Student: The target is a PAS domain-containing protein from Rhodopseudomonas.

Target sequence: MFANPSSVEVVRHVPHRWLISQWARGGRIPDPAMVPFAFEPASLDMSRSIVTRVVGLAEPRRYQILHYGSLLSAATGLEPRGLHLDEFLSPAARDHMLAQYELCRRSRKPVYSISSVSDAHDVPVDYEKLLLPFTNAGGEVHCIFTTSLLISTEGRFERDGIFANGDFPAPRSAVVYTINVARQNLVPSSVAV

Starting binder: MEEDKLQEELSKAAEAIKKAGDKELFKEGQKAFIKYNNIPANDEKEYAEILKKMIEAFKKLLE

Backbone model:
């Protein structure tokens, strides 16, 4: 997947910019259950969020869902906790999502995307997605936090009107960014190996 | 081994704080998490000590 390197200023939803800033303070997490504690509550909506664990050593990796937000469940009709991302989405939606997860893991940077999807009445709706890579003590990305915001071109999001008849559709178009942000380093102890 | 047990214990304490549904308790948990999670660790021993302190702080909040 090709992505545009960018600054945080391309992120349209201001609370998502705050999530990036809060992530940048360390980007480490001991266990995926701790993700909600990494962020200020005003910036975070777990109902629109996914938390995954990176599984295996094969390329590409698999991503096991540990949390799937209640608004996402209502929109899709799915309860995919425990499943891998590759197990429950349509092939086209799966490939698009996995490519962003792989980009996030490999780049170790926030990945931000804007996708255009059709609702049930063929009206275009933008959908924002932010992926944040959390590392373990060894510096490997082992957890990816994802949060999403559906944006209606007519103002309000109507979930049932967008996905009334099935699986989340593949986007008509997408723009994907990697976000260059200075990581805060509390103690400079790393040396080049 | 030791790290895996500490991570499991920490996860259980974090889940208990989240399940309580108390906004002020959660904010205190967040402060504790940020305080300890931002401490650098250069090896597994230092990281384990950070995890122990974080667990202790979370358990104190749950008392």
């Amino acid at each position: 997947m090709f992505a545009n390197p960018s600054s945080v200023e391309v992120v349209r939803h201001v609370p998502h910019r705050w999530l990036i800033s809060q992530w940048a303070r360390g980007g480490r997490i001991p266990d995926p259950a701790m993700v909600p504690f990494a962020f200020e509550p005003a910036s975070l909506d777990m109902s629109r969020s996914i938390v995954t664990r990176v599984v295996g050593l094969a390329e590409p990796r698999r991503y096991q869902i540990l949390h799937y937000g209640s608004l996402l469940s209502a929109a899709t009709g799915l309860e995919p906790r425990g499943l891998h991302l590759d197990e429950f989405l349509s092939p086209a939606a799966r490939d698009h999502m996995l490519a962003q997860y792989e980009l996030c893991r490999r780049s170790r940077k926030p990945v931000y995307s804007i996708s255009s999807v059709s609702d049930a009445h063929d009206v275009p709706v933008d959908y924002e997605k932010l992926l944040l890579p959390f590392t373990n003590a060894g510096g490997e990305v082992h957890c990816i936090f994802t949060t999403s915001l559906l944006i209606s071109t007519e103002g309000r999001f109507e979930r049932d009107g967008i996905f009334a008849n099935g699986d989340f559709p593949a986007p008509r178009s997408a723009v994907v960014y990697t976000i260059n942000v200075a990581r805060q380093n509390l103690v400079p102890s790393s040396v080049a190996v | 081994m030791e790290e895996d047990k500490l991570q499991e214990e920490l996860s259980k304490a974090a889940e208990a704080i989240k399940k309580a549904g108390d906004k002020e308790l959660f904010k205190e948990g967040q402060k504790a998490f940020i305080k300890y999670n931002n401490i650098p660790a250069n090896d597994e021993k230092e990281y384990a000590e950070i995890l122990k302190k974080m667990i202790e702080a979370f358990k104190k909040l749950l008392e």

All structures and shifts in binding here are computed predictions, unconfirmed by measurement.

What does the change I17D do?

Tutor: The binder's Ile17, in helix 1, rests against target Phe37. The result is a large predicted loss. No reliable bound arrangement emerges, probably because a charged carboxylate is costly to bury against an aromatic ring.

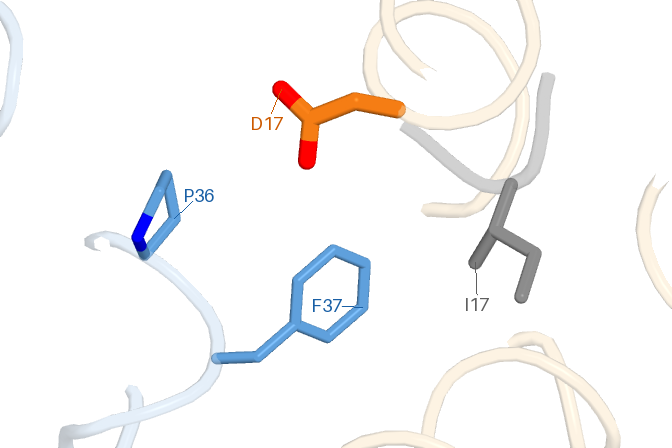
I17D overlaid on the earlier design's pose near target Pro36 and Phe37, with the old side chain gray, the new one orange and target residues blue. Dashes in these pictures mark polar contacts in a single prediction; the text follows the consensus of the predictions, so the two can differ.

Student: What about N37M, in helix 2?

Tutor: The binder's Asn37 hydrogen-bonds with target Arg28, using the backbones of both residues. Computed binding goes down. Methionine keeps the bond from its own backbone and touches target Pro30, but loses the bond to Arg28's backbone, which likely needs asparagine's amide.

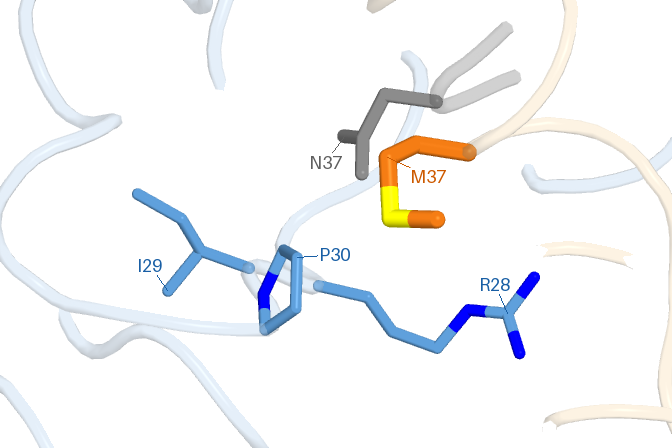
N37M beside target Arg28, Ile29 and Pro30.

Student: And S11A?

Tutor: Ser11, in helix 1, only grazes target Asp31 and Ala33. This candidate brings a predicted gain and becomes the parent, the design on which changes are built. Alanine settles against Asp31, and its preference for helices may also help.

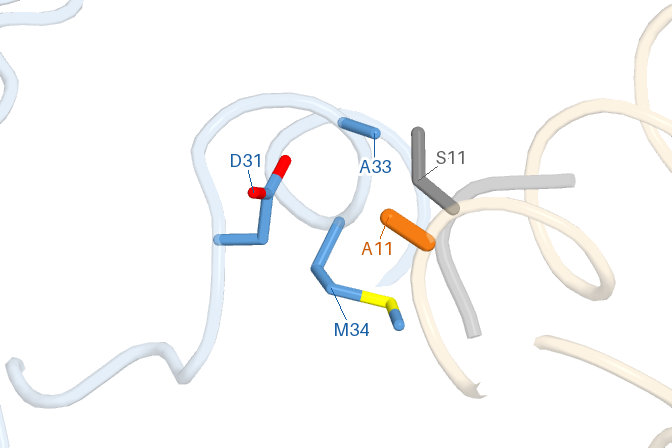
S11A with target Asp31, Ala33 and Met34.

Student: How does K18Q fare?

Tutor: Lys18, in helix 1, hydrogen-bonds to the backbone of target Ala33 and lies against Pro36 and Phe37. There is a predicted loss. Glutamine keeps all but the Pro36 contact, so poorer packing may be the cost in this parent.

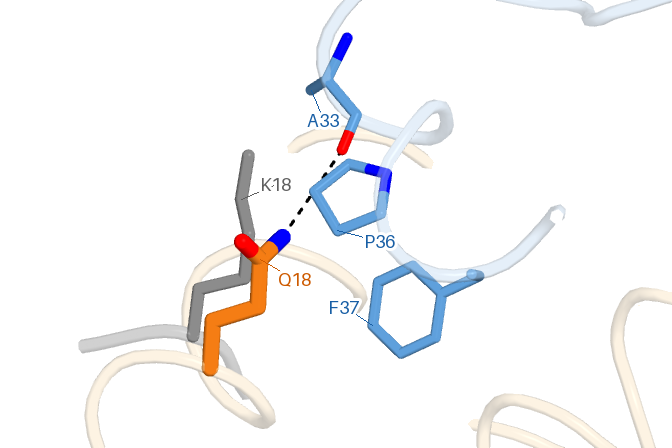
K18Q near target Ala33, Pro36 and Phe37.

Student: What happens with L10W?

Tutor: Leu10, in helix 1, sits against target Pro30 and Met34. Computed binding drops sharply. The binder can no longer be placed with confidence, suggesting that tryptophan is too bulky for this spot.

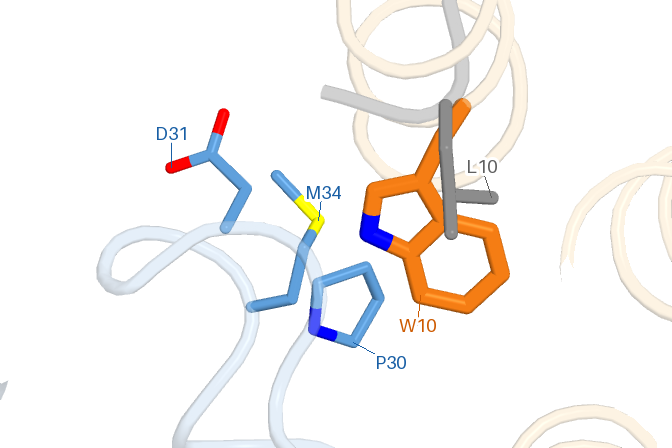
L10W with target Pro30, Asp31 and Met34.

Student: And L51A, in helix 3?

Tutor: Leu51 also touches target Pro30. The predicted loss is large. Alanine makes no lasting contact, and packing shifts elsewhere, with binder Ala11 and Ala14 losing target Asp31 and Met34, respectively. Leucine probably both covers the proline and helps seat the helices.

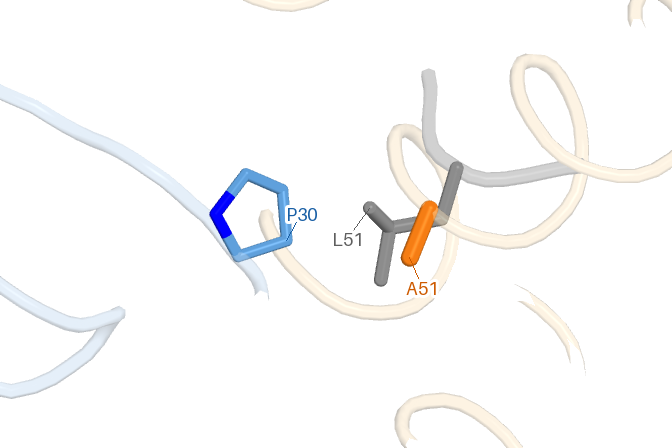
L51A beside target Pro30.

Student: What does K18R do?

Tutor: The parent's Lys18 still meets target Ala33, Pro36 and Phe37. Computed binding falls. Arginine retains only Pro36, so positive charge alone apparently cannot replace lysine's fit and hydrogen bond.

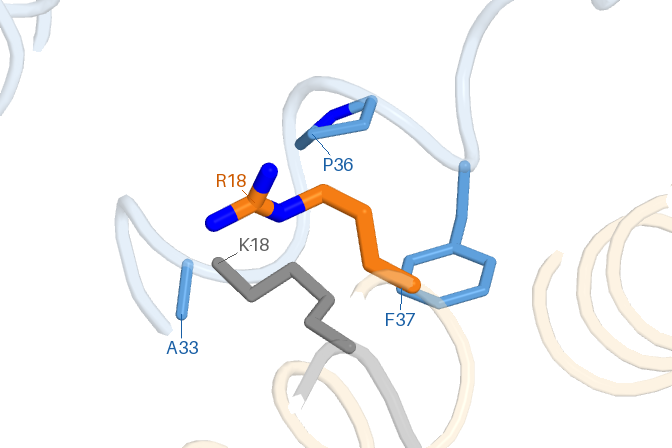
K18R near target Ala33, Pro36 and Phe37.

Student: How about Y47I?

Tutor: Tyr47, in helix 3, leans on the target's loop residues Arg28 and Ala137. A large predicted loss follows. Isoleucine touches only Ala137, probably because a short, branched side chain cannot span the same surface as a ring.

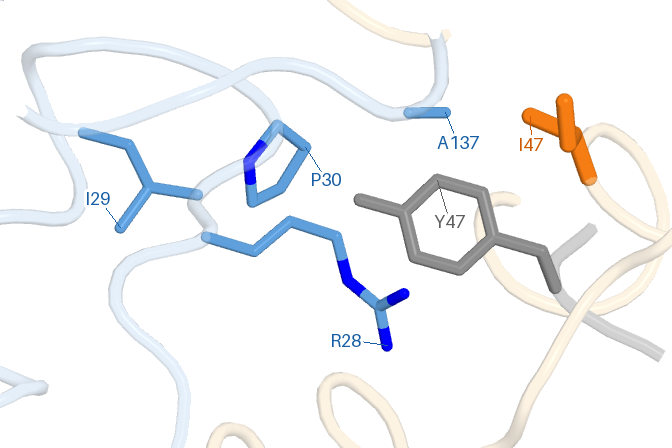
Y47I with target Arg28, Ile29, Pro30 and Ala137.

Student: And F26W?

Tutor: Phe26, in helix 2, lies against target Pro36 and Phe37. Computed binding goes down steeply. Tryptophan keeps both and adds target Pro41 and Leu44, so the contacts don't explain the result. The larger ring may strain the fit.

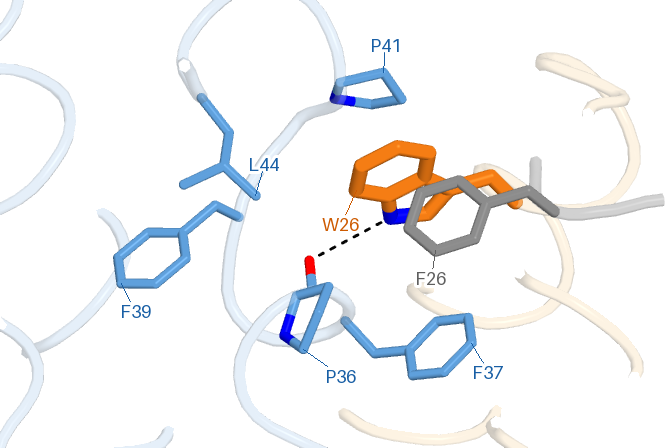
F26W among target Pro36, Phe37, Phe39, Pro41 and Leu44.

Student: What comes of E15Q?

Tutor: Glu15, in helix 1, hardly reaches target Ala33. This candidate shows a predicted loss. Glutamine is just as peripheral, so contacts offer no explanation, though the missing charge might matter.

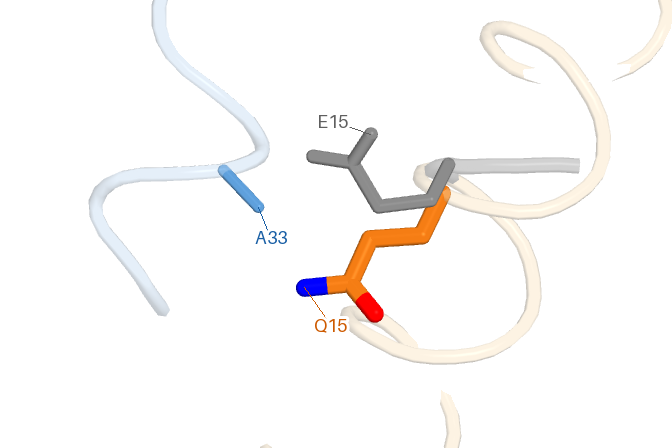
E15Q beside target Ala33.

Student: And K27I?

Tutor: Lys27, in helix 2, just brushes target Pro41. Computed binding is essentially unchanged, and the parent stays. Isoleucine finds no stable partner on the target, suggesting that this position contributes little.

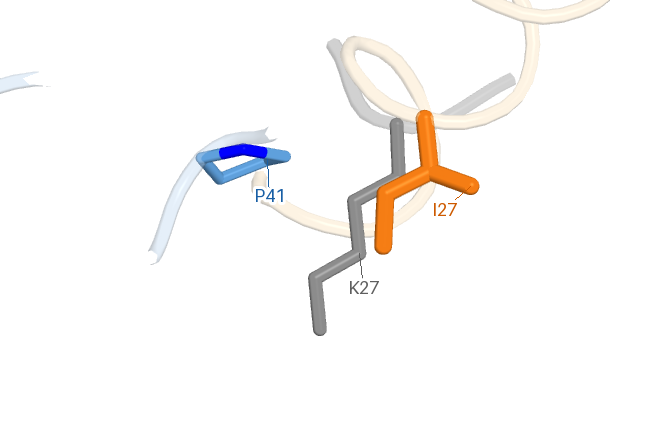
K27I near target Pro41.

Student: What about Q7I?

Tutor: In the parent, Gln7 of helix 1 rests on target Pro30. Computed binding goes up, and Q7I is carried forward with S11A. Isoleucine covers both Pro30 and neighboring Asp31, and a nonpolar side chain plausibly suits the proline ring. Elsewhere, binder Gln30 gains a hydrogen bond to the backbone of target Pro36, and binder Ile34 meets target Ala38 and Glu40.

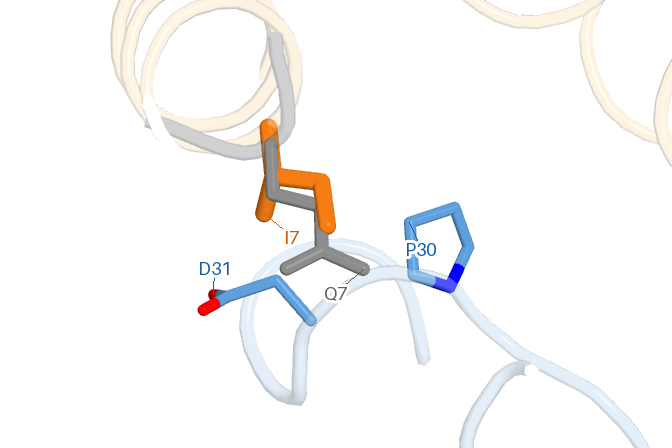
Q7I with target Pro30 and Asp31.

Student: How does I17R fare?

Tutor: Ile17 still contacts target Phe37. The candidate suffers a large predicted loss. As with aspartate, no dependable complex emerges. Since both charges fail, the position probably needs a hydrophobic side chain.

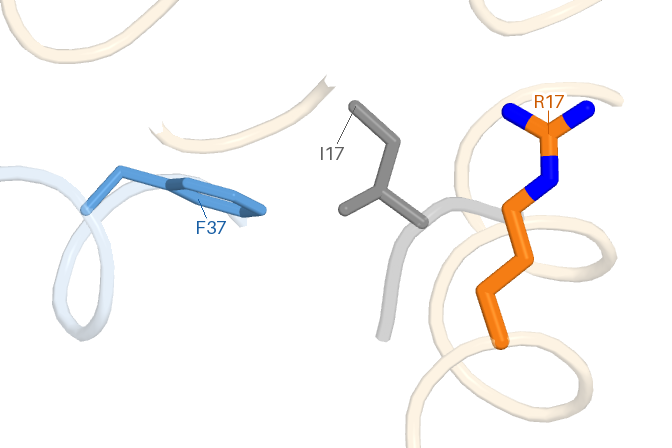
I17R overlaid on the earlier design's pose beside target Phe37.

Student: And N37W?

Tutor: Asn37 has its hydrogen bonds with target Arg28. Computed binding falls a long way. Tryptophan spreads over target Gly26 through Ile29, Ala38 and Phe134, and bonds to the Gly27 and Arg28 backbones. However, the bond from its own backbone to Arg28 disappears. As with methionine, new packing seems a poor substitute for asparagine's particular bonding geometry.

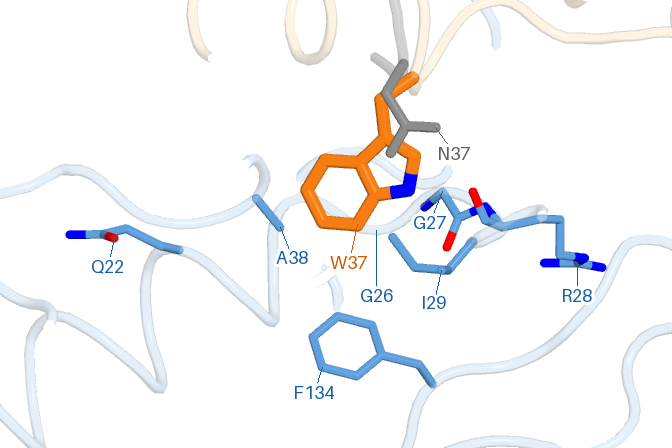
N37W among target Gly26, Gly27, Arg28, Ile29, Ala38 and Phe134.

Student: What does Y47F do?

Tutor: Tyr47 touches target Arg28 and Ala137 in this parent too. The outcome is a predicted loss. Phenylalanine keeps both and adds target Pro30, while binder Ile34 loses target Ala38 and Glu40. The hydroxyl seems to help, although no hydrogen bond to the target explains why.

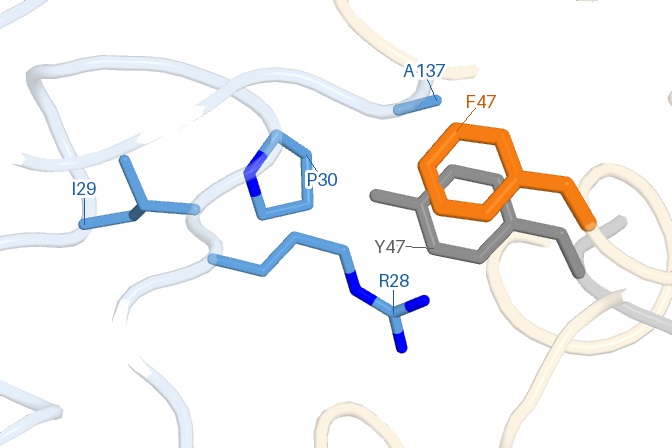
Y47F with target Arg28, Ile29, Pro30 and Ala137.

Student: What about K18Q on the current parent?

Tutor: Here Lys18 bonds to the backbone of target Ala33 and touches Phe37, but not Pro36. Computed binding holds about level, so lysine stays. Glutamine keeps those contacts and adds Pro36, while binder Gln30 loses its bond to that proline. These shifts may cancel, and the earlier predicted loss suggests that the effect depends on the parent.

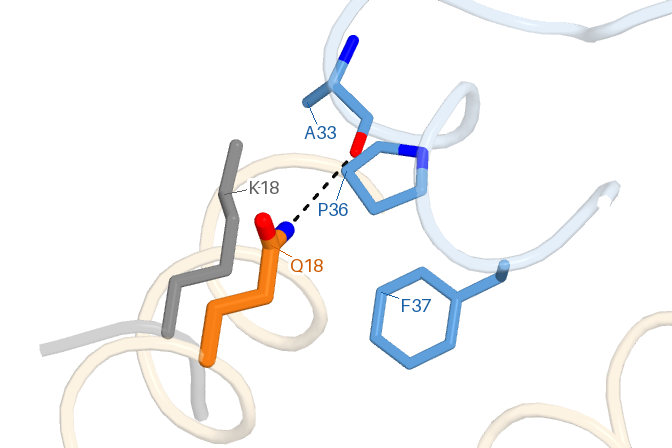
K18Q beside target Ala33, Pro36 and Phe37.

Student: And Q30R?

Tutor: Gln30, in helix 2, hydrogen-bonds to the backbones of target Pro36 and Phe39, and touches Phe37 and Pro41. There is a predicted gain, and the change is kept. Arginine bonds to the backbones of target Phe37 and Phe39, lies along both and Glu40, and forms a salt bridge with Glu40. Pairing charges while still satisfying backbone groups is the likely benefit.

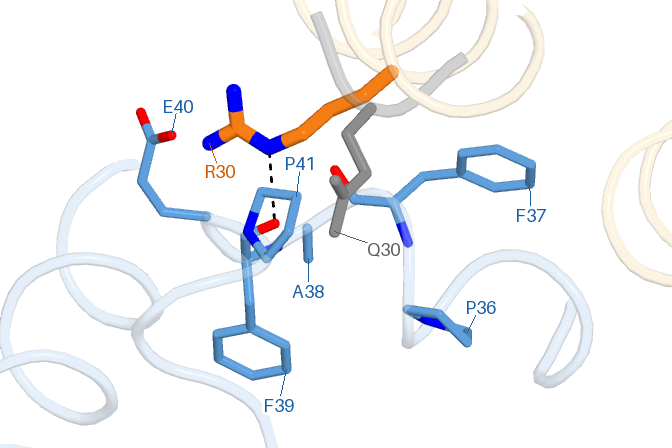
Q30R along target Pro36 through Pro41.

Student: Which design is best overall?

Tutor: The one carrying Q7I/S11A/Q30R, which shows a large predicted gain over the start and a confidently modelled interface.

Final binder: MEEDKLIEELAKAAEAIKKAGDKELFKEGRKAFIKYNNIPANDEKEYAEILKKMIEAFKKLLE

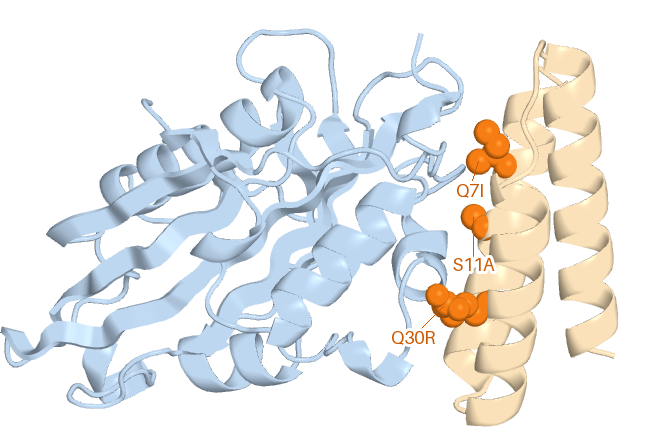
The final complex, with the target pale blue, the binder pale orange and the Q7I/S11A/Q30R side chains as orange spheres.

Student: What does this target want from a binder?

Tutor: The predictions favor closely fitted nonpolar side chains over target Pro30, Met34 and Phe37. The binder's Ile7, Leu10 and Leu51 cover the proline, with small Ala11 nearby, while its Ile17 and Phe26 meet the phenylalanine. Binder Ala14, Phe33 and Phe58 also touch that ring, though no candidate tests them.

Around this patch, they favor specific polar groups on the binder: Lys18 for the backbone of target Ala33, Asn37 for target Arg28, and Arg30 for target Glu40 and the adjacent backbone. Tyrosine is preferred at binder position 47 and glutamate at 15, for less clear reasons.

They argue against charge at binder position 17, arginine at 18, smaller side chains at 47 or 51, and tryptophan at 10, 26 or 37, even where it touches more of the target.